# Mutating a minibinder against a Pleomorphomonas metal-binding protein

The target is a metal-binding protein from Pleomorphomonas.

Target sequence: MKSHLLAIALLAASTSLAGAAGQTVDVVLNEGCMCCHEWIAHMQAAGYTVNASELDYDAITARKTQLGIPEDAASCHTAVVGGYAIEGHVPAALVDRLLAEKPDAVGLAAPGMPLGSPGMGADADAEPFDVLLIGKDGATRVFATVEPDRG

Starting binder, our first template: MRFLRRRGKISKAIILRRDGSRERVTYDPDSELLDAFRELARLYPDAEGVAVGVEMPSPTGRPRYEWFYAEVDEDGNLVEINPYYPFRRR

Here is the predicted structure of the unmutated complex.
């Protein structure tokens, strides 16, 4: 094994580590939101450090407005990762993709609580759901259509 | 409780039974969430919990659901209502 090849491999790992390891997920959720905690576990399993704060409904709603999250894209919890808003049960792989692509946007949303999305458990009859990119003007477009966990 | 006000149409329910099984039912009452939980608890006396799915407007036309969950004791009384999480077995 050449020391030069090992150094290249370490640099590649450092690049991946710098992307993920430098990122924390700051999440606000309502007390008693079990699916919110399951999504947190999903993000932790993907390598993110998660800081969670429990707020009441009005404070969470105010946070969504401050971040520019449209009401019809809203979900149970609201996160910030790398300067992007992440609304709801967004798969970690799509957060990874967002942070790699760095679009000029507010962030991502998975509206509501789609069955079979991360944190909502498996459901044999779950249907595909959209993850939306939220533009700076509040307009949304499909970032990805996700196949749910059907068990 | 503010999350109990109707924000959309109830269109789904999931019954968590005490034996750990789940039953998905078609359920579209013209009632508020609390009355729906009470009705489901009466209809399914072996439930330890009932979840209600509320269909909400979405920006893409693809259905958006919010889920609400109520715990049910052995006598059929609602013990606790939780926003945002349909259920997990304890």
């Amino acid at each position: 094994m050449k020391s030069h090849l090992l150094a290249i491999a370490l640099l590649a790992a450092s690049t991946s580590l710098a992307g993920a390891a430098g990122q924390t997920v700051d999440v606000v959720l309502n007390e008693g939101c079990m699916c919110c905690h399951e999504w947190i576990a999903h993000m932790q399993a993907a390598g993110y450090t998660v800081n969670a704060s429990e707020l009441d409904y009005d404070a969470i709603t105010a946070r969504k407005t401050q971040l520019g999250i449209p009401e019809d894209a809203a979900s149970c919890h609201t996160a910030v990762v790398g300067g992007y808003a992440i609304e709801g049960h967004v798969p970690a792989a799509l957060v990874d993709r967002l942070l790699a692509e760095k679009p000029d946007a507010v962030g991502l949303a998975a509206p509501g609580m789609p069955l079979g999305s991360p944190g909502m458990g498996a459901d044999a009859d779950a249907e595909p759901f959209d993850v939306l990119l939220i533009g700076k003007d509040g307009a949304t477009r499909v970032f990805a259509t996700v196949e749910p966990d059907r068990g | 409780m503010r999350f109990l006000r109707r924000r959309g149409k109830i269109s789904k329910a999931i019954i968590l039974r005490r034996d750990g099984s789940r039953e998905r039912v078609t359920y579209d009452p013209d009632s508020e969430l609390l009355d729906a939980f009470r009705e489901l608890a009466r209809l399914y006396p072996d439930a330890e919990g009932v979840a209600v799915g509320v269909e909400m407007p979405s920006p893409t036309g693809r259905p958006r659901y919010e889920w609400f969950y109520a715990e049910v004791d052995e006598d059929g009384n609602l013990v606790e209502i939780n926003p945002y999480y349909p259920f997990r077995r304890r």

Every structure and binding effect described here is a computed prediction, and nothing has been measured.

## The binder's loops and their neighbors

Problem: What happens with R to E at position 2, P to L at 59, N to S at 82 and R to K at 88? Binder R2 forms a salt bridge with target D58, P59 rests on target D72 and L132, N82 grazes target G32, and R88 has no stable partner.

Solution: Predicted binding is sharply reduced, and the mutant has no reliable pose. Reversing a charge beside target D58 could contribute, but the mutations cannot be judged separately.

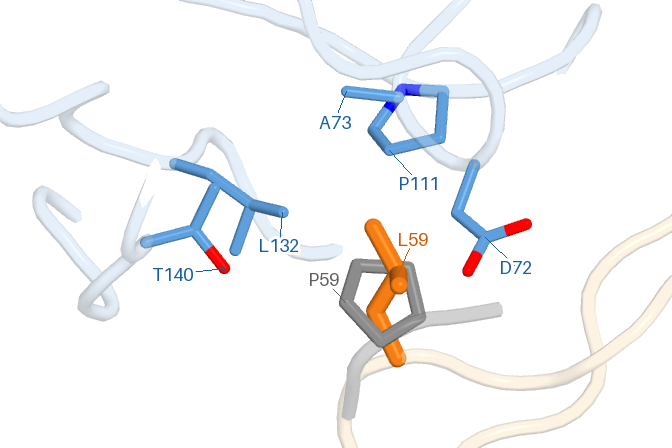
P to L at position 59, with the old side chain gray, the new one orange, and target D72, P111 and L132 blue. Only one of the repeated predictions is pictured each time, with dashes for its possible hydrogen bonds; only those that persist from model to model count as bonds in the text.

Problem: Binder L78 sits in a loop without lasting target contact. What does L to I at position 78 do?

Solution: It is predicted to impair binding, and the binder's placement becomes uncertain. The contacts do not explain why.

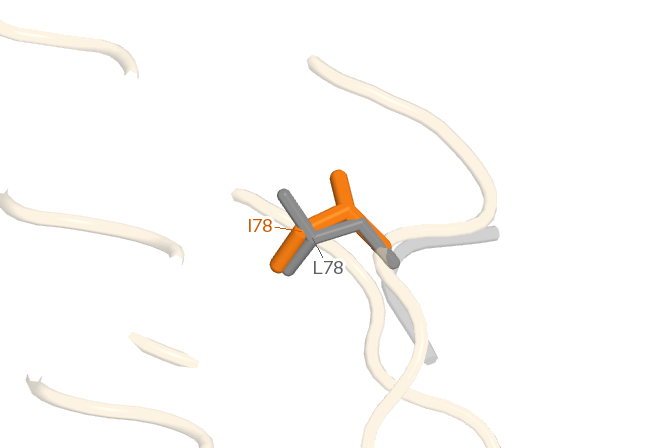
L to I at position 78, with no target residue close enough to draw.

Problem: Binder loop residue Y85 brushes target M34 and C35. How does Y to V at position 85 fare?

Solution: Predicted binding is reduced, with no dependable pose. Valine may be too short to reach this sulfur-rich patch.

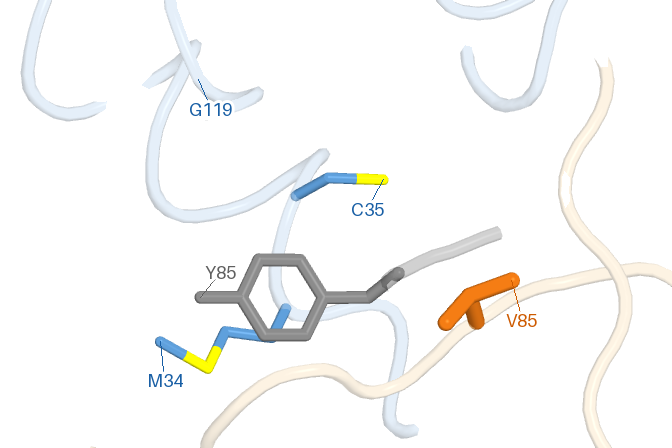
Y to V at position 85, beside target M34, C35 and G119.

Problem: What about N in place of binder P57, a loop residue that skims target D72?

Solution: P to N at position 57 is predicted to diminish binding. Asparagine still skims D72, but the pose shifts: binder T60 meets target V142, while binder R64 gains a hydrogen bond to the target's D72 backbone and leaves G112. Proline's rigidity may help position the loop.

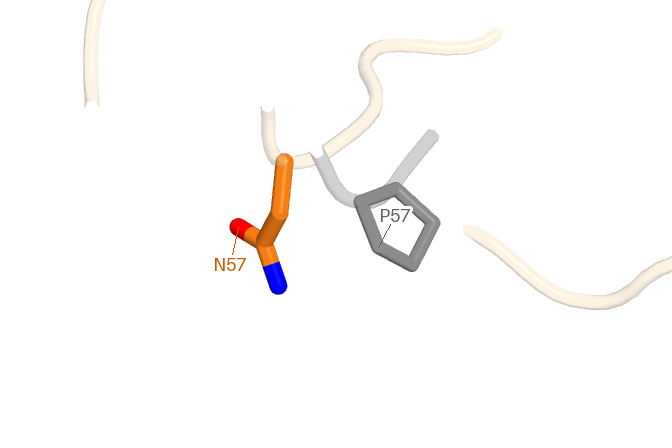
P to N at position 57, with no target residue in view.

Problem: Binder R62 lies against target F129 and D130, forming a salt bridge with the latter. What follows from R to L at position 62?

Solution: Predicted binding is reduced, and no clear pose emerges. Leucine cannot pair with aspartate, so the lost charge is a likely cause.

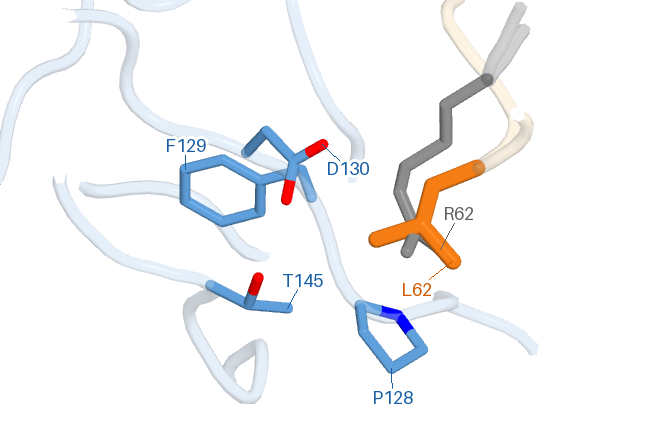
R to L at position 62, near target F129 and D130.

## The strands and adjoining loops

Problem: This mutant combines R to F at position 22, R to Y at 62 and R to L at 64. Binder R22 and R62 pair with target D123 and D130, respectively. Binder R64 lies along target D72, P111 and G112 and hydrogen-bonds to the A74 backbone. What is the effect?

Solution: The combination is predicted to impair binding severely, leaving no trustworthy pose. Removing positive charges probably suits this acidic surface poorly.

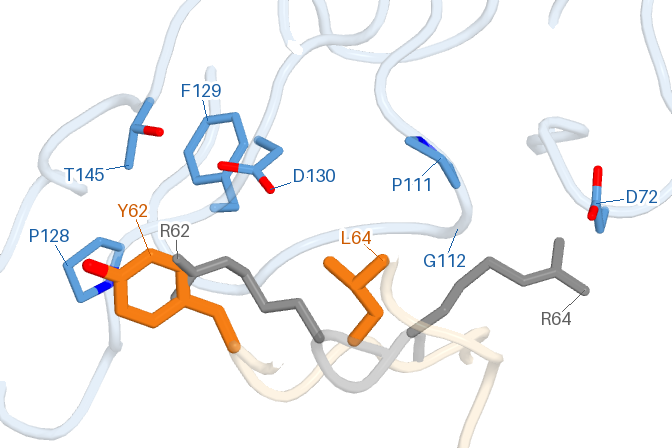
R to Y at position 62 and R to L at 64, with target D72, P111, F129 and D130.

Problem: How about R to A at position 2, R to W at 24, Y to R at 65 and Y to F at 85? Binder R2 pairs with target D58, and R24 with target D123 and D125. Binder Y65 bonds backbone to backbone with target M113, and Y85 brushes target M34 and C35.

Solution: Predicted binding is reduced, and the pose is unresolved. Lost salt bridges are plausible causes, though none is isolated.

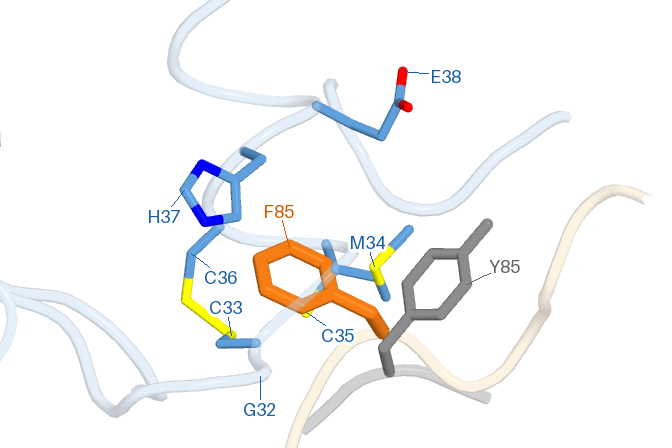
Y to F at position 85, overlaid on the template's pose near target M34, C35 and E38.

Problem: Binder P83 rests on target Y57, while binder P29 and I81 make no consistent contact. What do P to E at position 29, I to V at 81 and P to Y at 83 do?

Solution: They are predicted to boost binding, and this mutant becomes the template. Binder Y83 settles against target C33, C76 and M113. Binder Y84 releases target N30 and C33, and binder R64 trades target G112 for a bond to the D72 backbone. An aromatic ring against sulfur-containing side chains is an appealing explanation, but the other mutations may contribute.

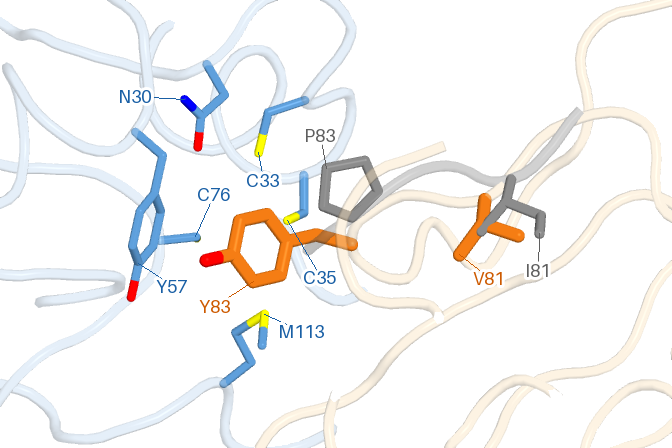
P to Y at position 83 and I to V at 81, with target C33, Y57, C76 and M113.

Problem: Binder strand residue F68 has no regular target partner. Does F to Y at position 68 matter?

Solution: Predicted binding is essentially unchanged, so the template keeps phenylalanine. The added hydroxyl finds no lasting target contact either.

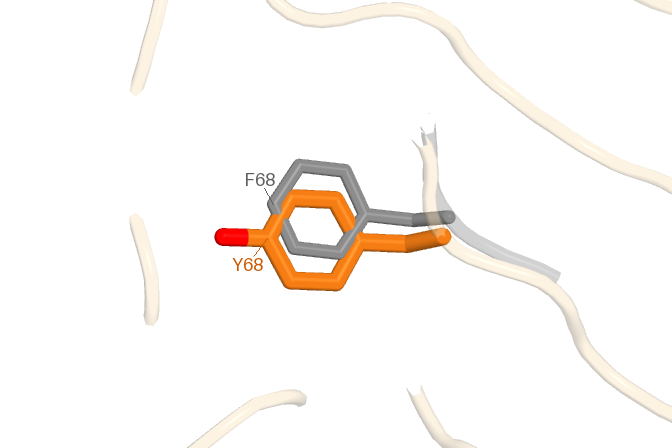
F to Y at position 68, with no target residue nearby.

Problem: In this template, N82 hydrogen-bonds to the backbone of target E31 and G32, P86 touches target M120, and R2 has no stable partner. What comes of R to L at position 2, N to Y at 82 and P to M at 86?

Solution: Predicted binding is greatly reduced, and the binder cannot be placed reliably. Tyrosine may not fit where asparagine bonds, or losing proline may loosen the loop.

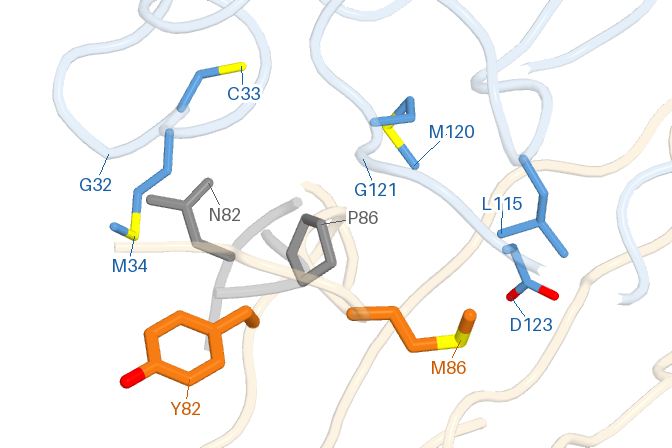
P to M at position 86 and N to Y at 82, near target G32, L115 and M120.

Problem: Next come R to E at position 24, R to M at 64 and Y to F at 85. Binder R24 pairs with target D123 and D125. Binder R64 bonds to the target's D72 and A74 backbone, and binder Y85 touches target M34 and hydrogen-bonds to E38. What changes?

Solution: The set is predicted to diminish binding. Binder E24 sits near the like-charged target D125, M64 keeps only target P111, and F85 moves to target L115 and M120. Repulsion and lost hydrogen bonds probably outweigh the new nonpolar contacts.

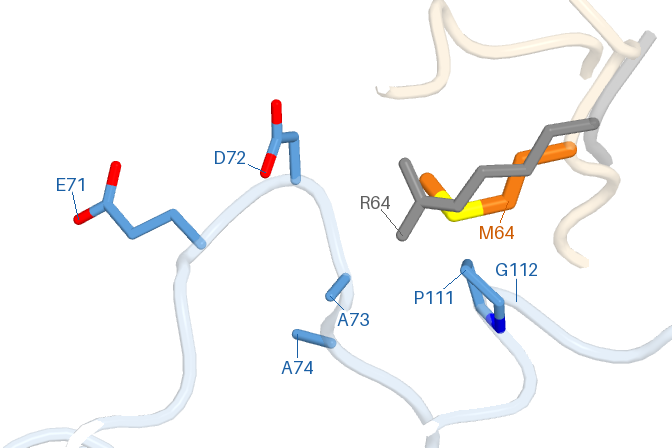
R to M at position 64, among target D72, A74, P111 and G112.

## The scaffold and the binding face

Problem: Binder D30, G53 and F68 lie in strands and A41 in a helix, all without persistent target contact. What do D to E at position 30, A to V at 41, G to A at 53 and F to Y at 68 do together?

Solution: Predicted binding is improved, and all four enter the template. None engages the target, though binder R64 regains target G112 and binder R62 leaves target F129. Since Y68 alone is neutral, the others may be responsible, perhaps by firming up the fold.

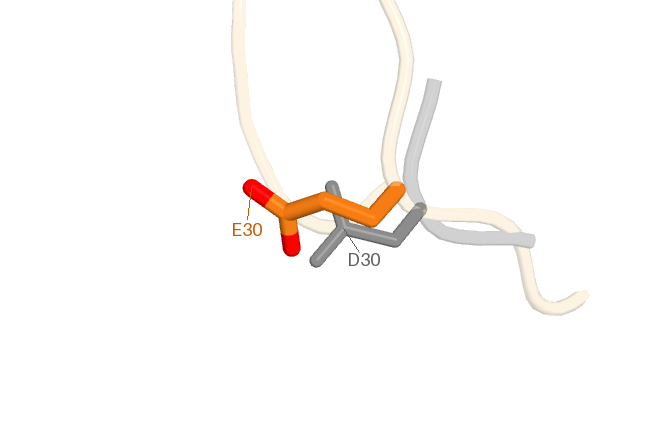
D to E at position 30, with no target residue within drawing range.

Problem: What about R to E at position 64, Y to M at 84 and Y to D at 85? Binder R64 bonds to the target's D72 and A74 backbone, Y84 grazes target C35 and M120, and Y85 engages target M34 and E38.

Solution: This mutant is predicted to impair binding heavily and has no convincing pose. The new acids may be repelled by target D72 and E38.

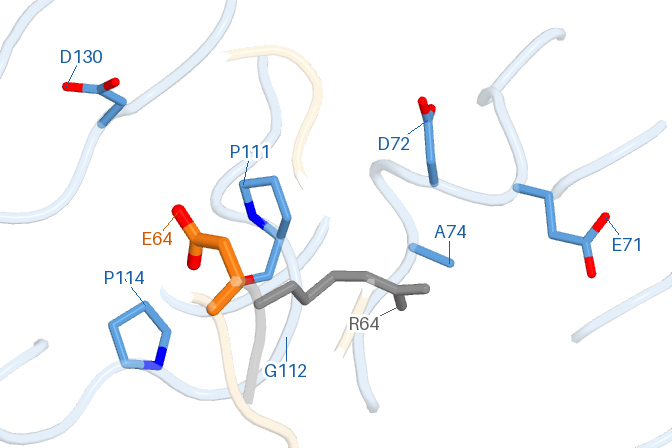
R to E at position 64, near target E71, D72, P111 and D130.

Problem: Binder R2 now hydrogen-bonds to the backbone of target E31, while binder F37 and E80 lack stable target contacts. How do R to S at position 2, F to L at 37 and E to D at 80 fare?

Solution: Predicted binding is reduced. None of the new residues holds the target, and binder W67 loses target M113, although binder R24 gains a salt bridge with target D125. Serine's short reach or altered internal packing could be responsible.

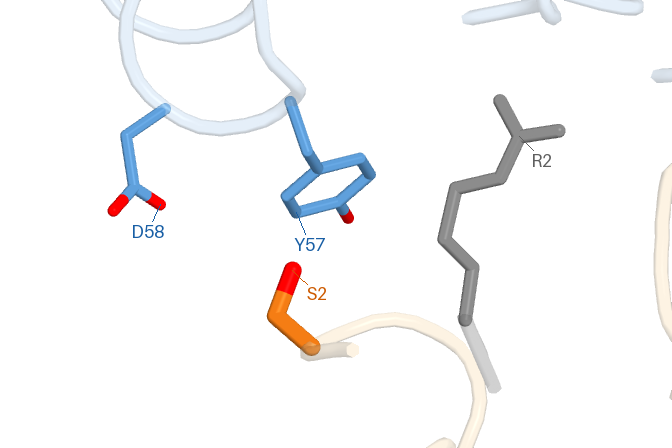
R to S at position 2, with the template overlaid on the mutant's pose near target Y57 and D58.

Problem: Consider P to D at position 59, E to A at 66, N to K at 82 and Y to T at 83. Binder P59 rests on target D72 and L132, E66 on target M113, and Y83 on target C33, C76 and M113. Binder N82 bonds to the target's E31 and G32 backbone. What results?

Solution: Predicted binding is strongly reduced, and the pose shifts. Binder D59 disengages, A66 touches target G112 and M113, K82 moves to target M34, and T83 keeps only target M113. New contacts, including a salt bridge from binder K12 to target E127, apparently cannot replace the lost packing and backbone bonds.

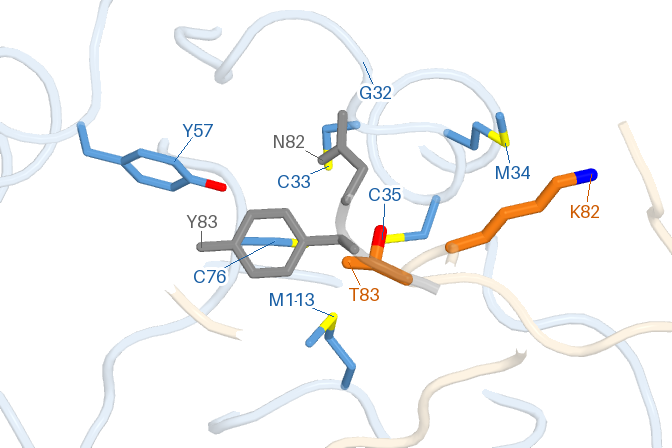
Y to T at position 83 and N to K at 82, with target C33, M34, C76 and M113.

Problem: Binder strand residue V52 makes no sustained target contact. What does V to I at position 52 do?

Solution: It is predicted to diminish binding. Isoleucine also stays off the target, while binder R62 regains target F129 and binder R64 loses target G112. The effect seems indirect, and its cause is unclear.

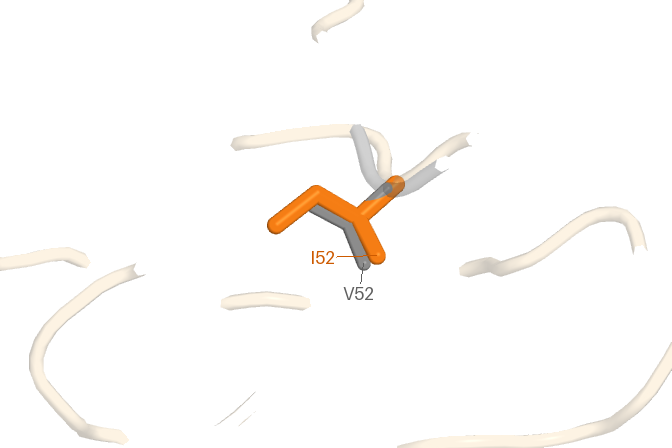
V to I at position 52, with no target residue drawn.

Problem: Binder M56, on the same strand, also lacks a target partner. How does M to F at position 56 fare?

Solution: It is predicted to improve binding and joins the template. F56 makes no steady contact itself. Binder R64 gains target A73 but loses its A74 backbone bond, and binder T60 leaves target L132. The ring may brace the neighboring loop, though the contacts do not settle this.

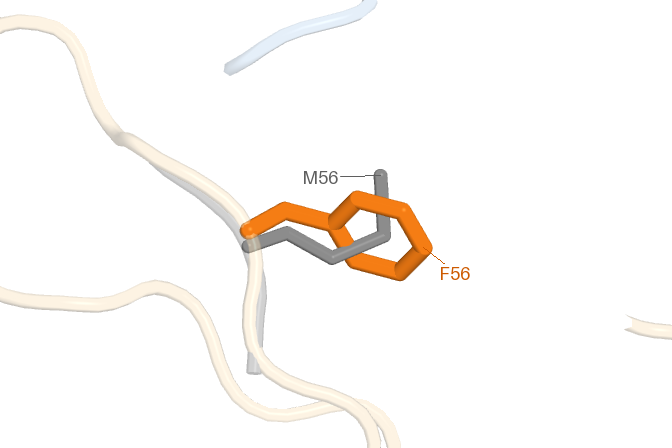
M to F at position 56, with no target residue close by.

Problem: Binder R64 now bonds to the target's D72 backbone and lies against D72, A73, P111 and G112. What follows from R to G at position 64?

Solution: Predicted binding is drastically reduced. Glycine only grazes target P111, and binder W67 loses target M120. Binder F56 reaches target D72 and P111, and binder R24 pairs with target D125, but these gains seem unable to replace arginine's long, hydrogen-bonding side chain.

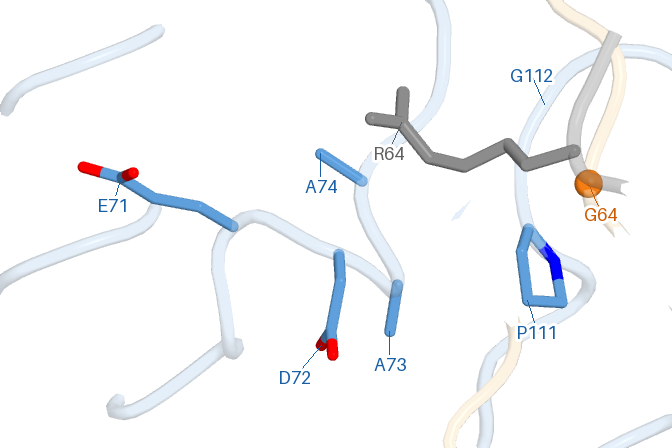
R to G at position 64, beside target D72, A73, P111 and G112.

## What this target wants from a binder

The best design is the template that gains F56, which also carries E29, E30, V41, A53, Y68, V81 and Y83. Its predicted binding is greatly improved over the start, and its interface is modelled with confidence.

Final sequence: MRFLRRRGKISKAIILRRDGSRERVTYDEESELLDAFRELVRLYPDAEGVAVAVEFPSPTGRPRYEWYYAEVDEDGNLVEVNYYYPFRRR

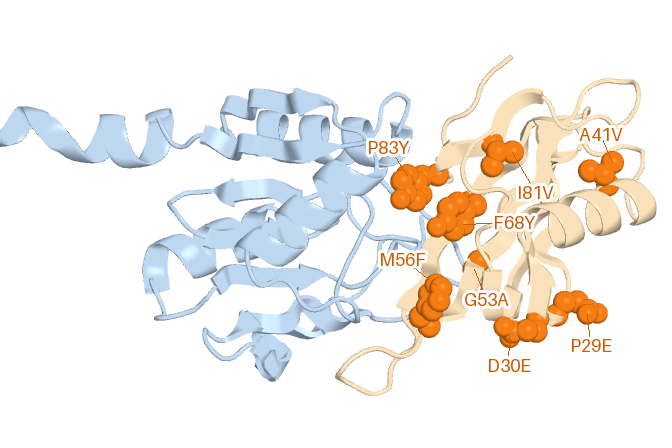
The final complex, with the target pale blue, the binder pale orange, and side chains that differ from the start as orange spheres.

The predictions favor arginines facing the target's acidic surface. Single mutations support binder R64, beside target D72 and P111, and binder R62, paired with target D130. Binder R24 adds a salt bridge with target D123.

They also favor rings against the target's sulfur-rich patches: binder Y83 on target C33, C76 and M113, Y85 on target M34, and W67 on target M113, L115 and M120. Hydrogen bonds join the binder's Y65 backbone to that of target M113, and binder N82 to the backbone of target G32. Of these binder positions, only 85 is tested alone.

The predicted losses argue against placing acids near target acids, shortening binder R64 or Y85, or replacing the binder's loop proline P57, and less directly P59 and P86. Away from the interface, phenylalanine is favored at binder position 56, yet even conservative mutations at 52 and 78 are predicted to impair binding.